Edits to a nanobody modelled against glycine cleavage system protein H

The starting design is a 116-residue nanobody (VHH) that sits against strands and neighbouring loops of its target, glycine cleavage system protein H from Bombilactobacillus. All structures and outcomes here are computed, so they are predictions of binding and not measurements. Residues are numbered sequentially along each chain, without an antibody numbering scheme.

Target sequence: MADKTEEQYFWQEKLDNQHIRLGLNSAGQDEVGEVSFVDFPDDLKEVQAGDPIVSVEGAKSVTELESPIAGHVAKVNVDLLDHPEKINNDNHNDNWVIELY

Starting nanobody sequence: QVQLQESGGGLVQPGGSLRLSCAASGDIISRYLGGWYRQSPGKQRELVATIGVFGSTKHVYSVKGRFTISRENAKNAWYLQMNSLKPEDTGVYYCHARGLFGDTSWGQGTQVTVSS

Predicted structure:
């Protein structure tokens, strides 16, 4: 069985326009801890499962998270660049990372 | 473990510019979140700017628009361009790296003095 750990760290939510938002669920939030810095790869237009989609700095280390699914990138949550602590809250409107279609 | 060495500090008049360099050895900087910190006399060391593994940058409010953190992966180095320097920017500037396995490294520091 292929490694599925990134799938266990993300919630997925289908939006009204059929786009899919991904964000860290509670398991993912626990894995990264309290986040102080968020970074997105340059030129994210299309991703495959396993491609890096975000890097986060927690209290002890930097964690690179990979997409659990493939898709075209509609947008990333650029608010996290200025407000990285939002990745740790429970509101999906705040803590989402990437929107795919 | 990455080792860091700063250079480029010095004495400059208010309004002047300096470019700090942080040469890294022992590992490649693309595996690290890089940062510049400074420590003024009698104060705690404070963050100035951060650059992520993918190249995003963040600067503290007091230096925004004046300082720019950057990197050059081919030279394995981070930089801090400091423009429009003010006396309150005086201090020892430290390069900092934080890696994927929790490892951290500090440089030795380089003195920046902004004085008439």
């Amino acid at each position: 069985m292929a490694d599925k750990t990134e799938e266990q760290y993300f919630w997925q939510e289908k939006l009204d326009n059929q786009h899919i938002r991904l964000g860290l669920n509670s398991a993912g939030q626990d894995e990264v801890g309290e986040v102080s810095f968020v970074d997105f790869p340059d030129d994210l237009k299309e991703v495959q499962a396993g491609d890096p989609i975000v890097s986060v700095e927690g209290a002890k280390s930097v964690t690179e998270l990979e997409s659990p699914i493939a898709g075209h990138v509609a947008k990333v949550n650029v608010d996290l660049l200025d407000h990285p602590e939002k990745i740790n809250n429970d509101n999906h409107n705040d803590n989402w990372v990437i929107e795919l279609y | 473990q990455v080792q860091l060495q700063e250079s480029g500090g010095g004495l400059v008049q208010p309004g002047g510019s300096l470019r700090l360099s942080c040469a890294a050895s022992g590992d490649i900087i693309s595996r690290y979140l890089g940062g510049w910190y400074r420590q003024s006399p009698g104060k705690q060391r404070e963050l100035v700017a951060t650059i992520g593994v993918f190249g995003s940058t963040k600067h503290v409010y007091s230096v925004k628009g004046r300082f720019t953190i950057s990197r050059e992966n081919a030279k394995n180095a981070w930089y801090l361009q400091m423009n429009s320097l003010k006396p309150e920017d005086t201090g020892v500037y430290y390069c900092h790296a934080r890696g994927l396995f929790g490892d951290t490294s500090w440089g030795q520091g380089t003195q920046v003095t902004v004085s008439s």

All three binder loops take part. In CDR2, the backbone from Val53 to Ser56 and the Ser56 side chain hydrogen-bond to target Asp39, while Phe54 lies against target Asp39, Phe40, Pro41, Val54, Ser55 and Glu64. Binder Leu33 in CDR1, with Thr50 and Lys58 in CDR2, gathers around target Phe37, and Leu33 also reaches target Glu57 and Val62. In CDR3, Arg98 forms a salt bridge with target Glu57, and Gly99 pairs backbone to backbone with target Val62. This design is the first running best.

1. The first candidate changes binder lysine 58 to tyrosine, and predicted affinity falls. Lys58 rests on target Phe37, a contact its long, flexible hydrocarbon stem suits. An aromatic ring might seem a natural partner for phenylalanine, but with tyrosine the complex cannot be placed reliably, so its contacts are unknown.

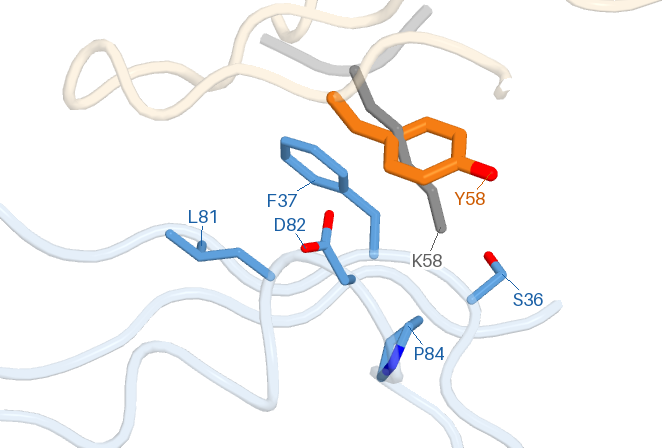
Lysine 58 to tyrosine near target Phe37, Leu81 and Asp82, with the old side chain gray, the new one orange and target residues blue. Throughout, dashed lines are the polar contacts of just the one model drawn; the description keeps to bonds found in a majority of the models.

2. With binder lysine 58 to arginine, predicted binding is weaker. Arginine keeps the positive charge, yet no dependable binding arrangement emerges. Charge alone therefore seems insufficient, and the space beside target Phe37 may suit slender lysine better than a broad, flat group such as a guanidinium or a ring.

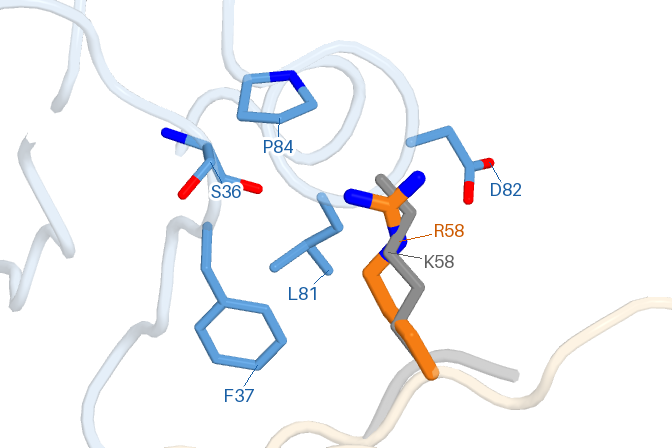
Lysine 58 to arginine, shown with target Ser36, Phe37 and Asp82.

3. This candidate combines arginine 98 to histidine with threonine 104 to aspartate, both in CDR3, and computed binding goes up. Arg98 lies against target Glu57 and Val62, with a salt bridge to Glu57 and a hydrogen bond to the Gly58 backbone. His98 stays against both residues, adds target Ser61, and hydrogen-bonds to Glu57 and the Lys60 backbone. Its compact polar ring may fit this loop well enough to offset the lost salt bridge. Position 104 has no lasting target contact in either form, and binder Phe54 loses touch with target Glu64. Neither edit can be credited alone, and both enter the running best.

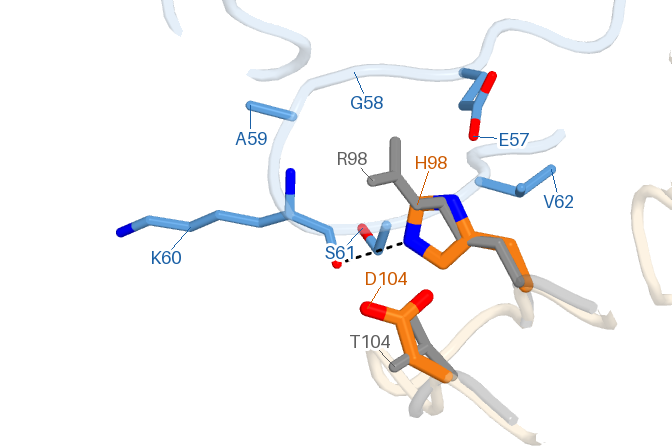
Arginine 98 to histidine and threonine 104 to aspartate, with the target stretch from Glu57 to Val62.

4. Changing binder glycine 52 to glutamine makes predicted affinity fall sharply. Gly52 only grazes target Phe37 and Asp39, but it directly precedes the CDR2 segment that holds Asp39. The glutamine variant has no reliable placement, which suggests that a side chain here crowds the target or distorts the loop.

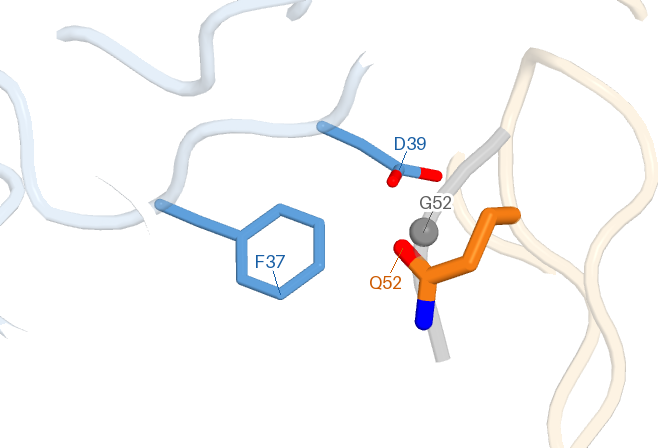
Glycine 52 to glutamine beside target Phe37 and Asp39.

5. Binder lysine 58 to tyrosine, now made on the design carrying His98 and Asp104, is predicted to be very harmful. Lysine still leans on target Phe37 in the running best, and tyrosine again leaves the docking uncertain. The altered CDR3 does not make the ring acceptable.

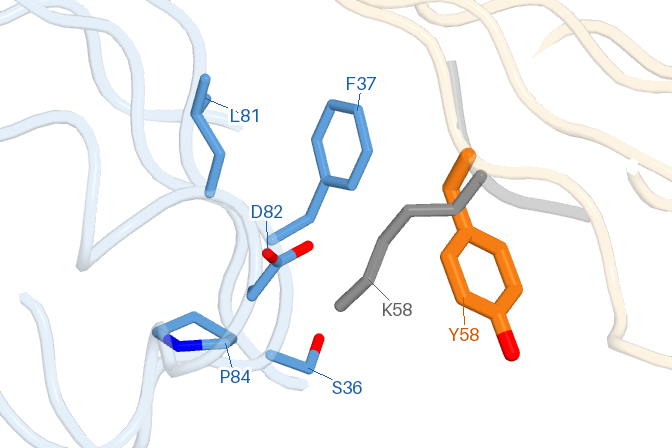
Lysine 58 to tyrosine, with target Phe37, Leu81 and Pro84 among the residues drawn.

6. For binder glycine 52 to threonine, predicted binding is much weaker. The light contact with target Phe37 and Asp39 gives way to an unsettled complex. Threonine is shorter than glutamine, so the difficulty probably begins close to the backbone.

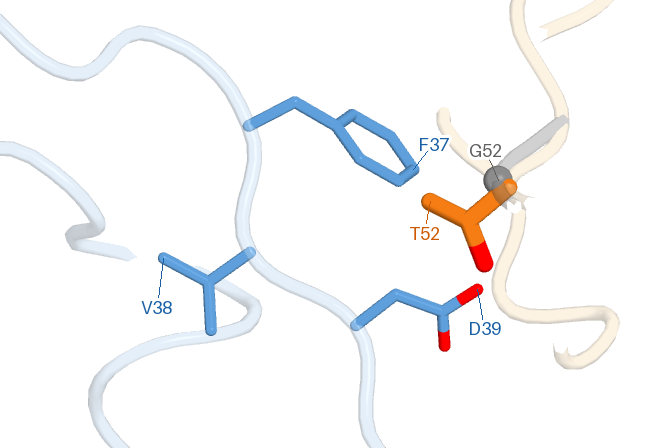
Glycine 52 to threonine, laid onto the earlier design's pose next to target Phe37, Val38 and Asp39.

7. Computed binding drops steeply when binder glycine 99 is changed to methionine. Gly99 makes the backbone hydrogen bond from CDR3 to target Val62. Methionine could make that bond in principle, but no trustworthy arrangement is found. The loop may need glycine's conformational freedom to present its backbone.

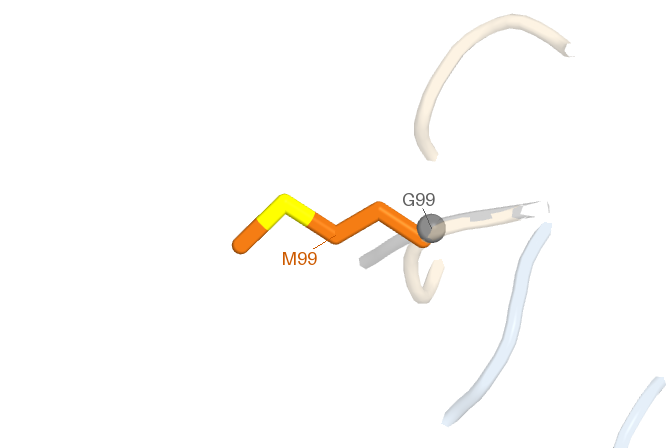
Glycine 99 to methionine, laid onto the earlier design's pose, with no target residue near enough to draw.

8. Binder threonine 50 to aspartate together with glycine 102 to histidine lowers predicted affinity greatly. In the running best, Thr50 sits against target Phe37, and Gly102 in CDR3 brushes target Lys60 and Ser61. The candidate cannot be positioned with confidence. A carboxylate beside an aromatic ring and near target Glu57 is a plausible liability, but the histidine could also be responsible.

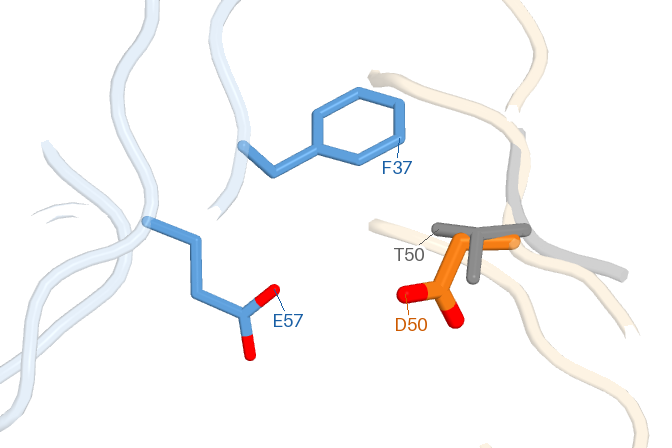
Threonine 50 to aspartate, shown with target Phe37 and Glu57.

9. The pairing of binder glycine 52 to aspartate and glycine 102 to arginine is predicted to be strongly harmful. Both glycines lie lightly against the target, and replacing them leaves no well-defined complex. Each edit brings a charge near a like one, Asp52 near target Asp39 and Arg102 near target Lys60. Repulsion need not be the cause, since neutral side chains at position 52 fare as poorly.

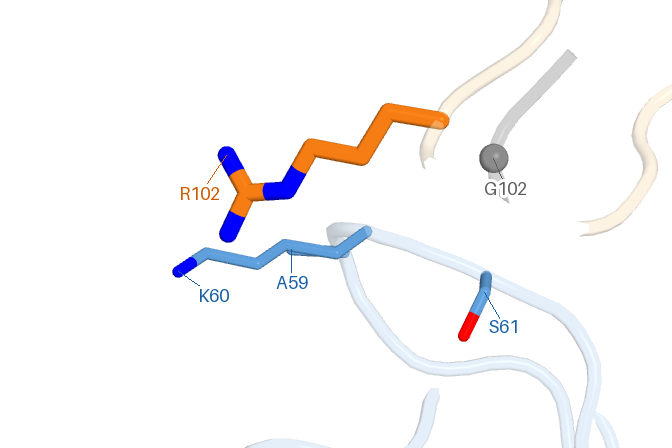
Glycine 102 to arginine, laid onto the earlier design's pose by target Ala59, Lys60 and Ser61.

10. With binder glycine 52 to tyrosine, computed binding goes far down. A ring here might be expected to stack on target Phe37, which glycine only skims, but the model finds no convincing fit. This is consistent with a lack of room.

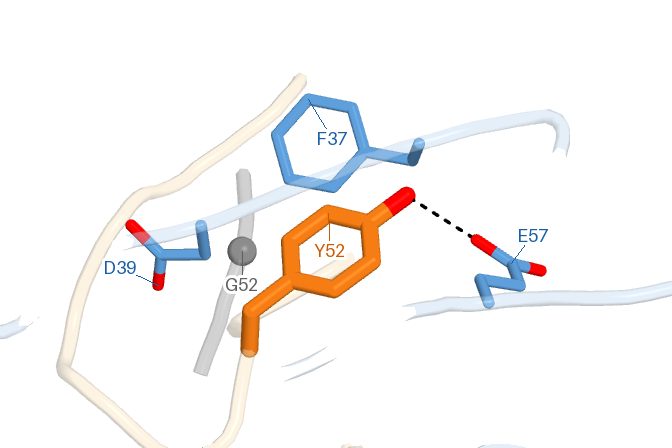
Glycine 52 to tyrosine among target Phe37, Asp39 and Glu57.

11. Predicted binding is much weaker for binder glycine 52 to isoleucine combined with glycine 102 to alanine. The faint contacts of the two glycines again give way to an uncertain complex. The alanine's share is unknown, but the result matches every other candidate with a side chain at position 52, whether polar, charged or aromatic.

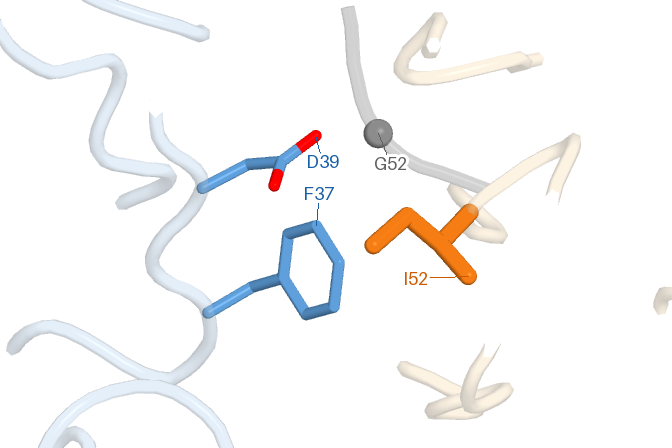
Glycine 52 to isoleucine, shown with target Phe37 and Asp39.

12. Predicted affinity falls with binder threonine 50 to methionine. Met50 rests on target Phe37 just as Thr50 does, so the longer, more hydrophobic side chain gains no new partner. The contacts do not explain the decline, though a small, uncharged residue may simply fit here better.

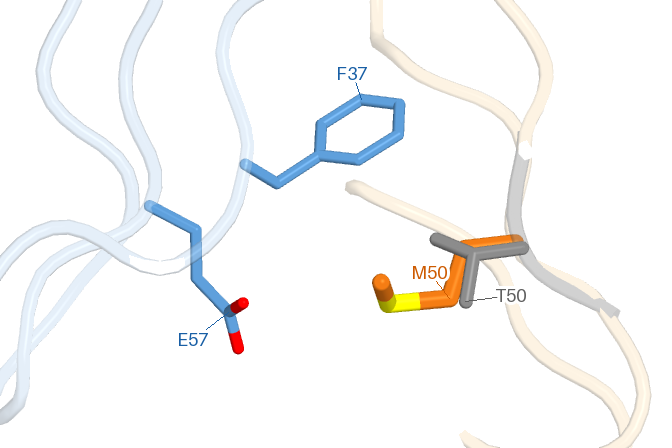
Threonine 50 to methionine near target Phe37 and Glu57.

13. This candidate carries binder leucine 33 to tyrosine and glycine 102 to serine, and computed binding goes down. In the running best, Leu33 touches target Phe37 and Glu57. Tyr33 keeps those contacts, extends to target Ser55 and Val62, and hydrogen-bonds to the side chain and backbone of Ser55. Ser102 turns a glancing contact into hydrogen bonds with the target Lys60 backbone. The added contacts do not account for the outcome, and the cost cannot be assigned to either edit.

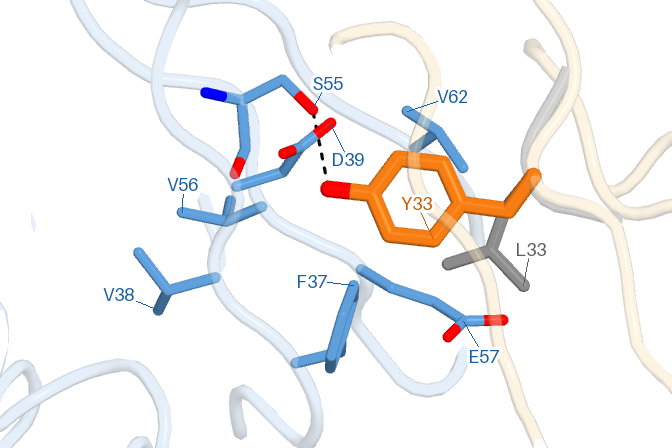
Leucine 33 to tyrosine, with target Phe37, Ser55, Glu57 and Val62 among the residues drawn.

14. Binder isoleucine 28 to aspartate, in CDR1, is predicted to be helpful. Neither residue holds a contact with the target. Elsewhere, binder Phe54 regains target Glu64, and binder Lys58 gains a hydrogen bond to the backbone of target Leu81. The effect appears indirect, perhaps through a small shift in how the loops sit. Asp28 joins His98 and Asp104 in the running best.

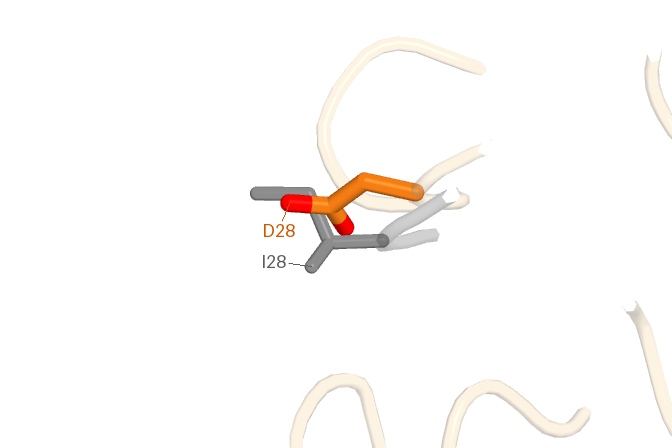
Isoleucine 28 to aspartate, with no target residue within drawing range.

15. Changing binder glycine 34 to leucine weakens predicted binding. This CDR1 position stays out of steady contact before and after, although binder Val53 newly touches target Ser55. The added bulk may disturb the nanobody's own packing next to Leu33, but the interface contacts offer no clear cause.

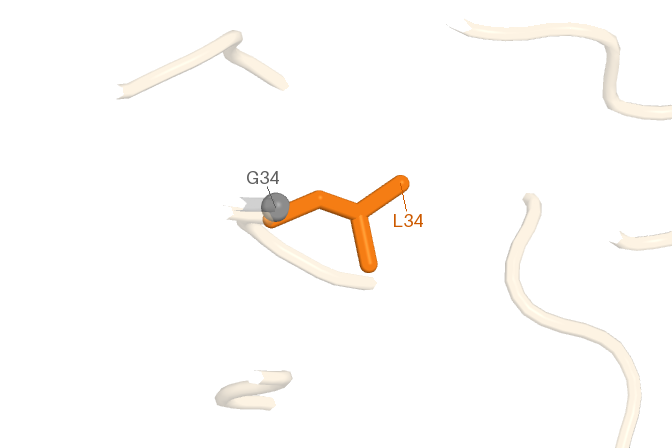
Glycine 34 to leucine, with no target residue close enough to appear.

16. With binder valine 53 to alanine, predicted affinity falls a long way. Val53 bonds to target Asp39 through its backbone, which alanine also has, yet the complex is no longer reliably placed. The branched side chain may help hold CDR2 in the shape that surrounds Asp39.

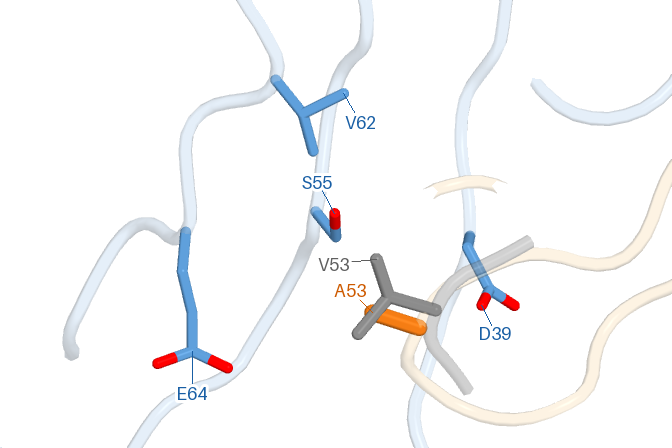
Valine 53 to alanine, shown with target Asp39, Ser55, Val62 and Glu64.

17. Binder arginine 31 to asparagine leaves computed binding about level. In the running best, Arg31 in CDR1 forms a salt bridge with target Glu64. Asn31 has no steady contact, and the bond from binder Lys58 to the target Leu81 backbone also disappears. Both interactions seem dispensable, as solvent-exposed polar contacts often are. The running best keeps Arg31.

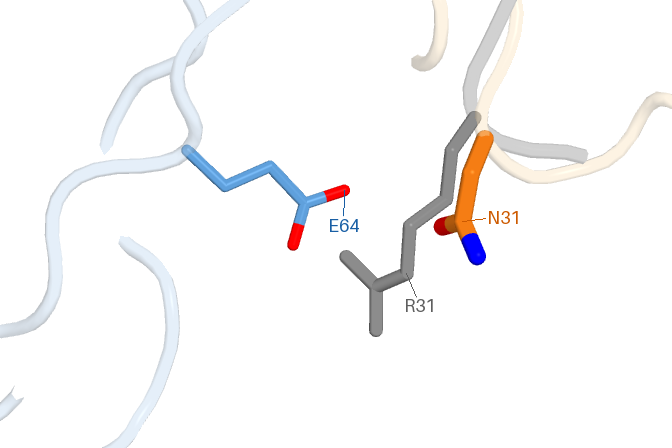
Arginine 31 to asparagine, with target Glu64.

18. For binder leucine 100 to serine, predicted binding is much stronger. Leucine and serine alike only skim target Ser61 and Val62, so contacts at this position do not explain the gain. A small polar residue may spare CDR3 an exposed hydrophobic side chain, or let neighbouring His98 and Gly99 settle more easily. The edit is carried forward.

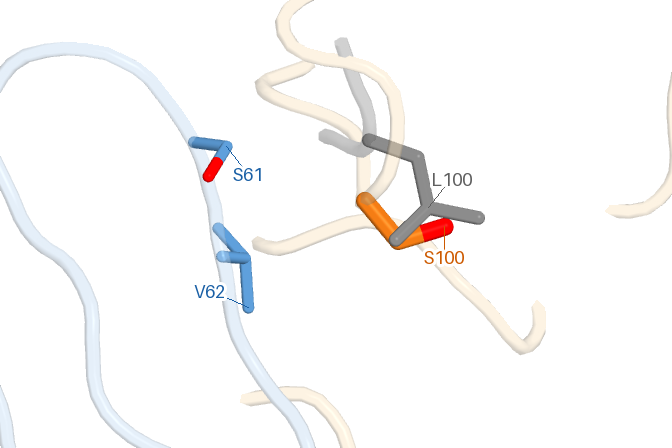
Leucine 100 to serine beside target Ser61 and Val62.

The best design overall is candidate 18, which carries Asp28, His98, Ser100 and Asp104. Its interface is confidently modelled, and its predicted binding is much stronger than that of the starting design.

Final nanobody sequence: QVQLQESGGGLVQPGGSLRLSCAASGDDISRYLGGWYRQSPGKQRELVATIGVFGSTKHVYSVKGRFTISRENAKNAWYLQMNSLKPEDTGVYYCHAHGSFGDDSWGQGTQVTVSS

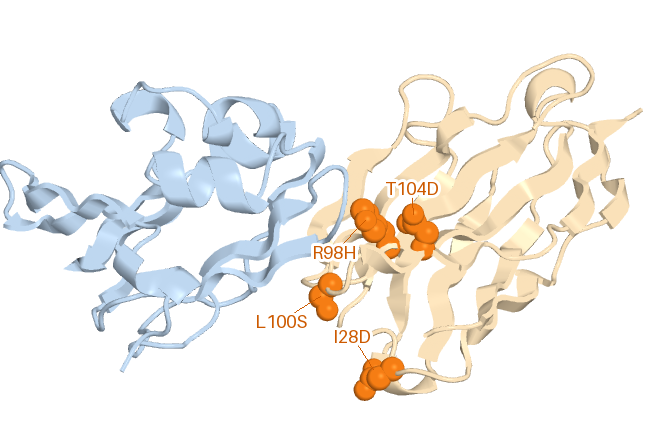
The whole final complex, with the target pale blue, the binder pale orange and the side chains that differ from the start as orange spheres.

Against this target, the predictions favor a binder that holds three neighbouring patches. Target Asp39 takes hydrogen bonds from the backbone of binder residues 53 to 56 and from the Ser56 hydroxyl, with aromatic Phe54 lying alongside. That loop does best with glycine at 52 and with valine rather than alanine at 53. Target Phe37 is best met by aliphatic Leu33, small, neutral Thr50 and slender Lys58. The target stretch from Glu57 to Val62 suits a hydrogen-bonding residue at 98, glycine at 99 and small, polar serine at 100. Histidine is favored at 98, though it is tested only together with Asp104. Away from the contact surface, aspartate is preferred to isoleucine at 28.

The predictions argue against side chains at binder position 52, bulk at 34, 50 and 99, and tyrosine or arginine at 58. No candidate that replaces Gly102 improves, but each carries a second edit, so that position remains unresolved. Extra hydrogen bonds and salt bridges are a poor guide here, and the largest predicted gain comes from trimming a hydrophobic side chain that scarcely meets the target.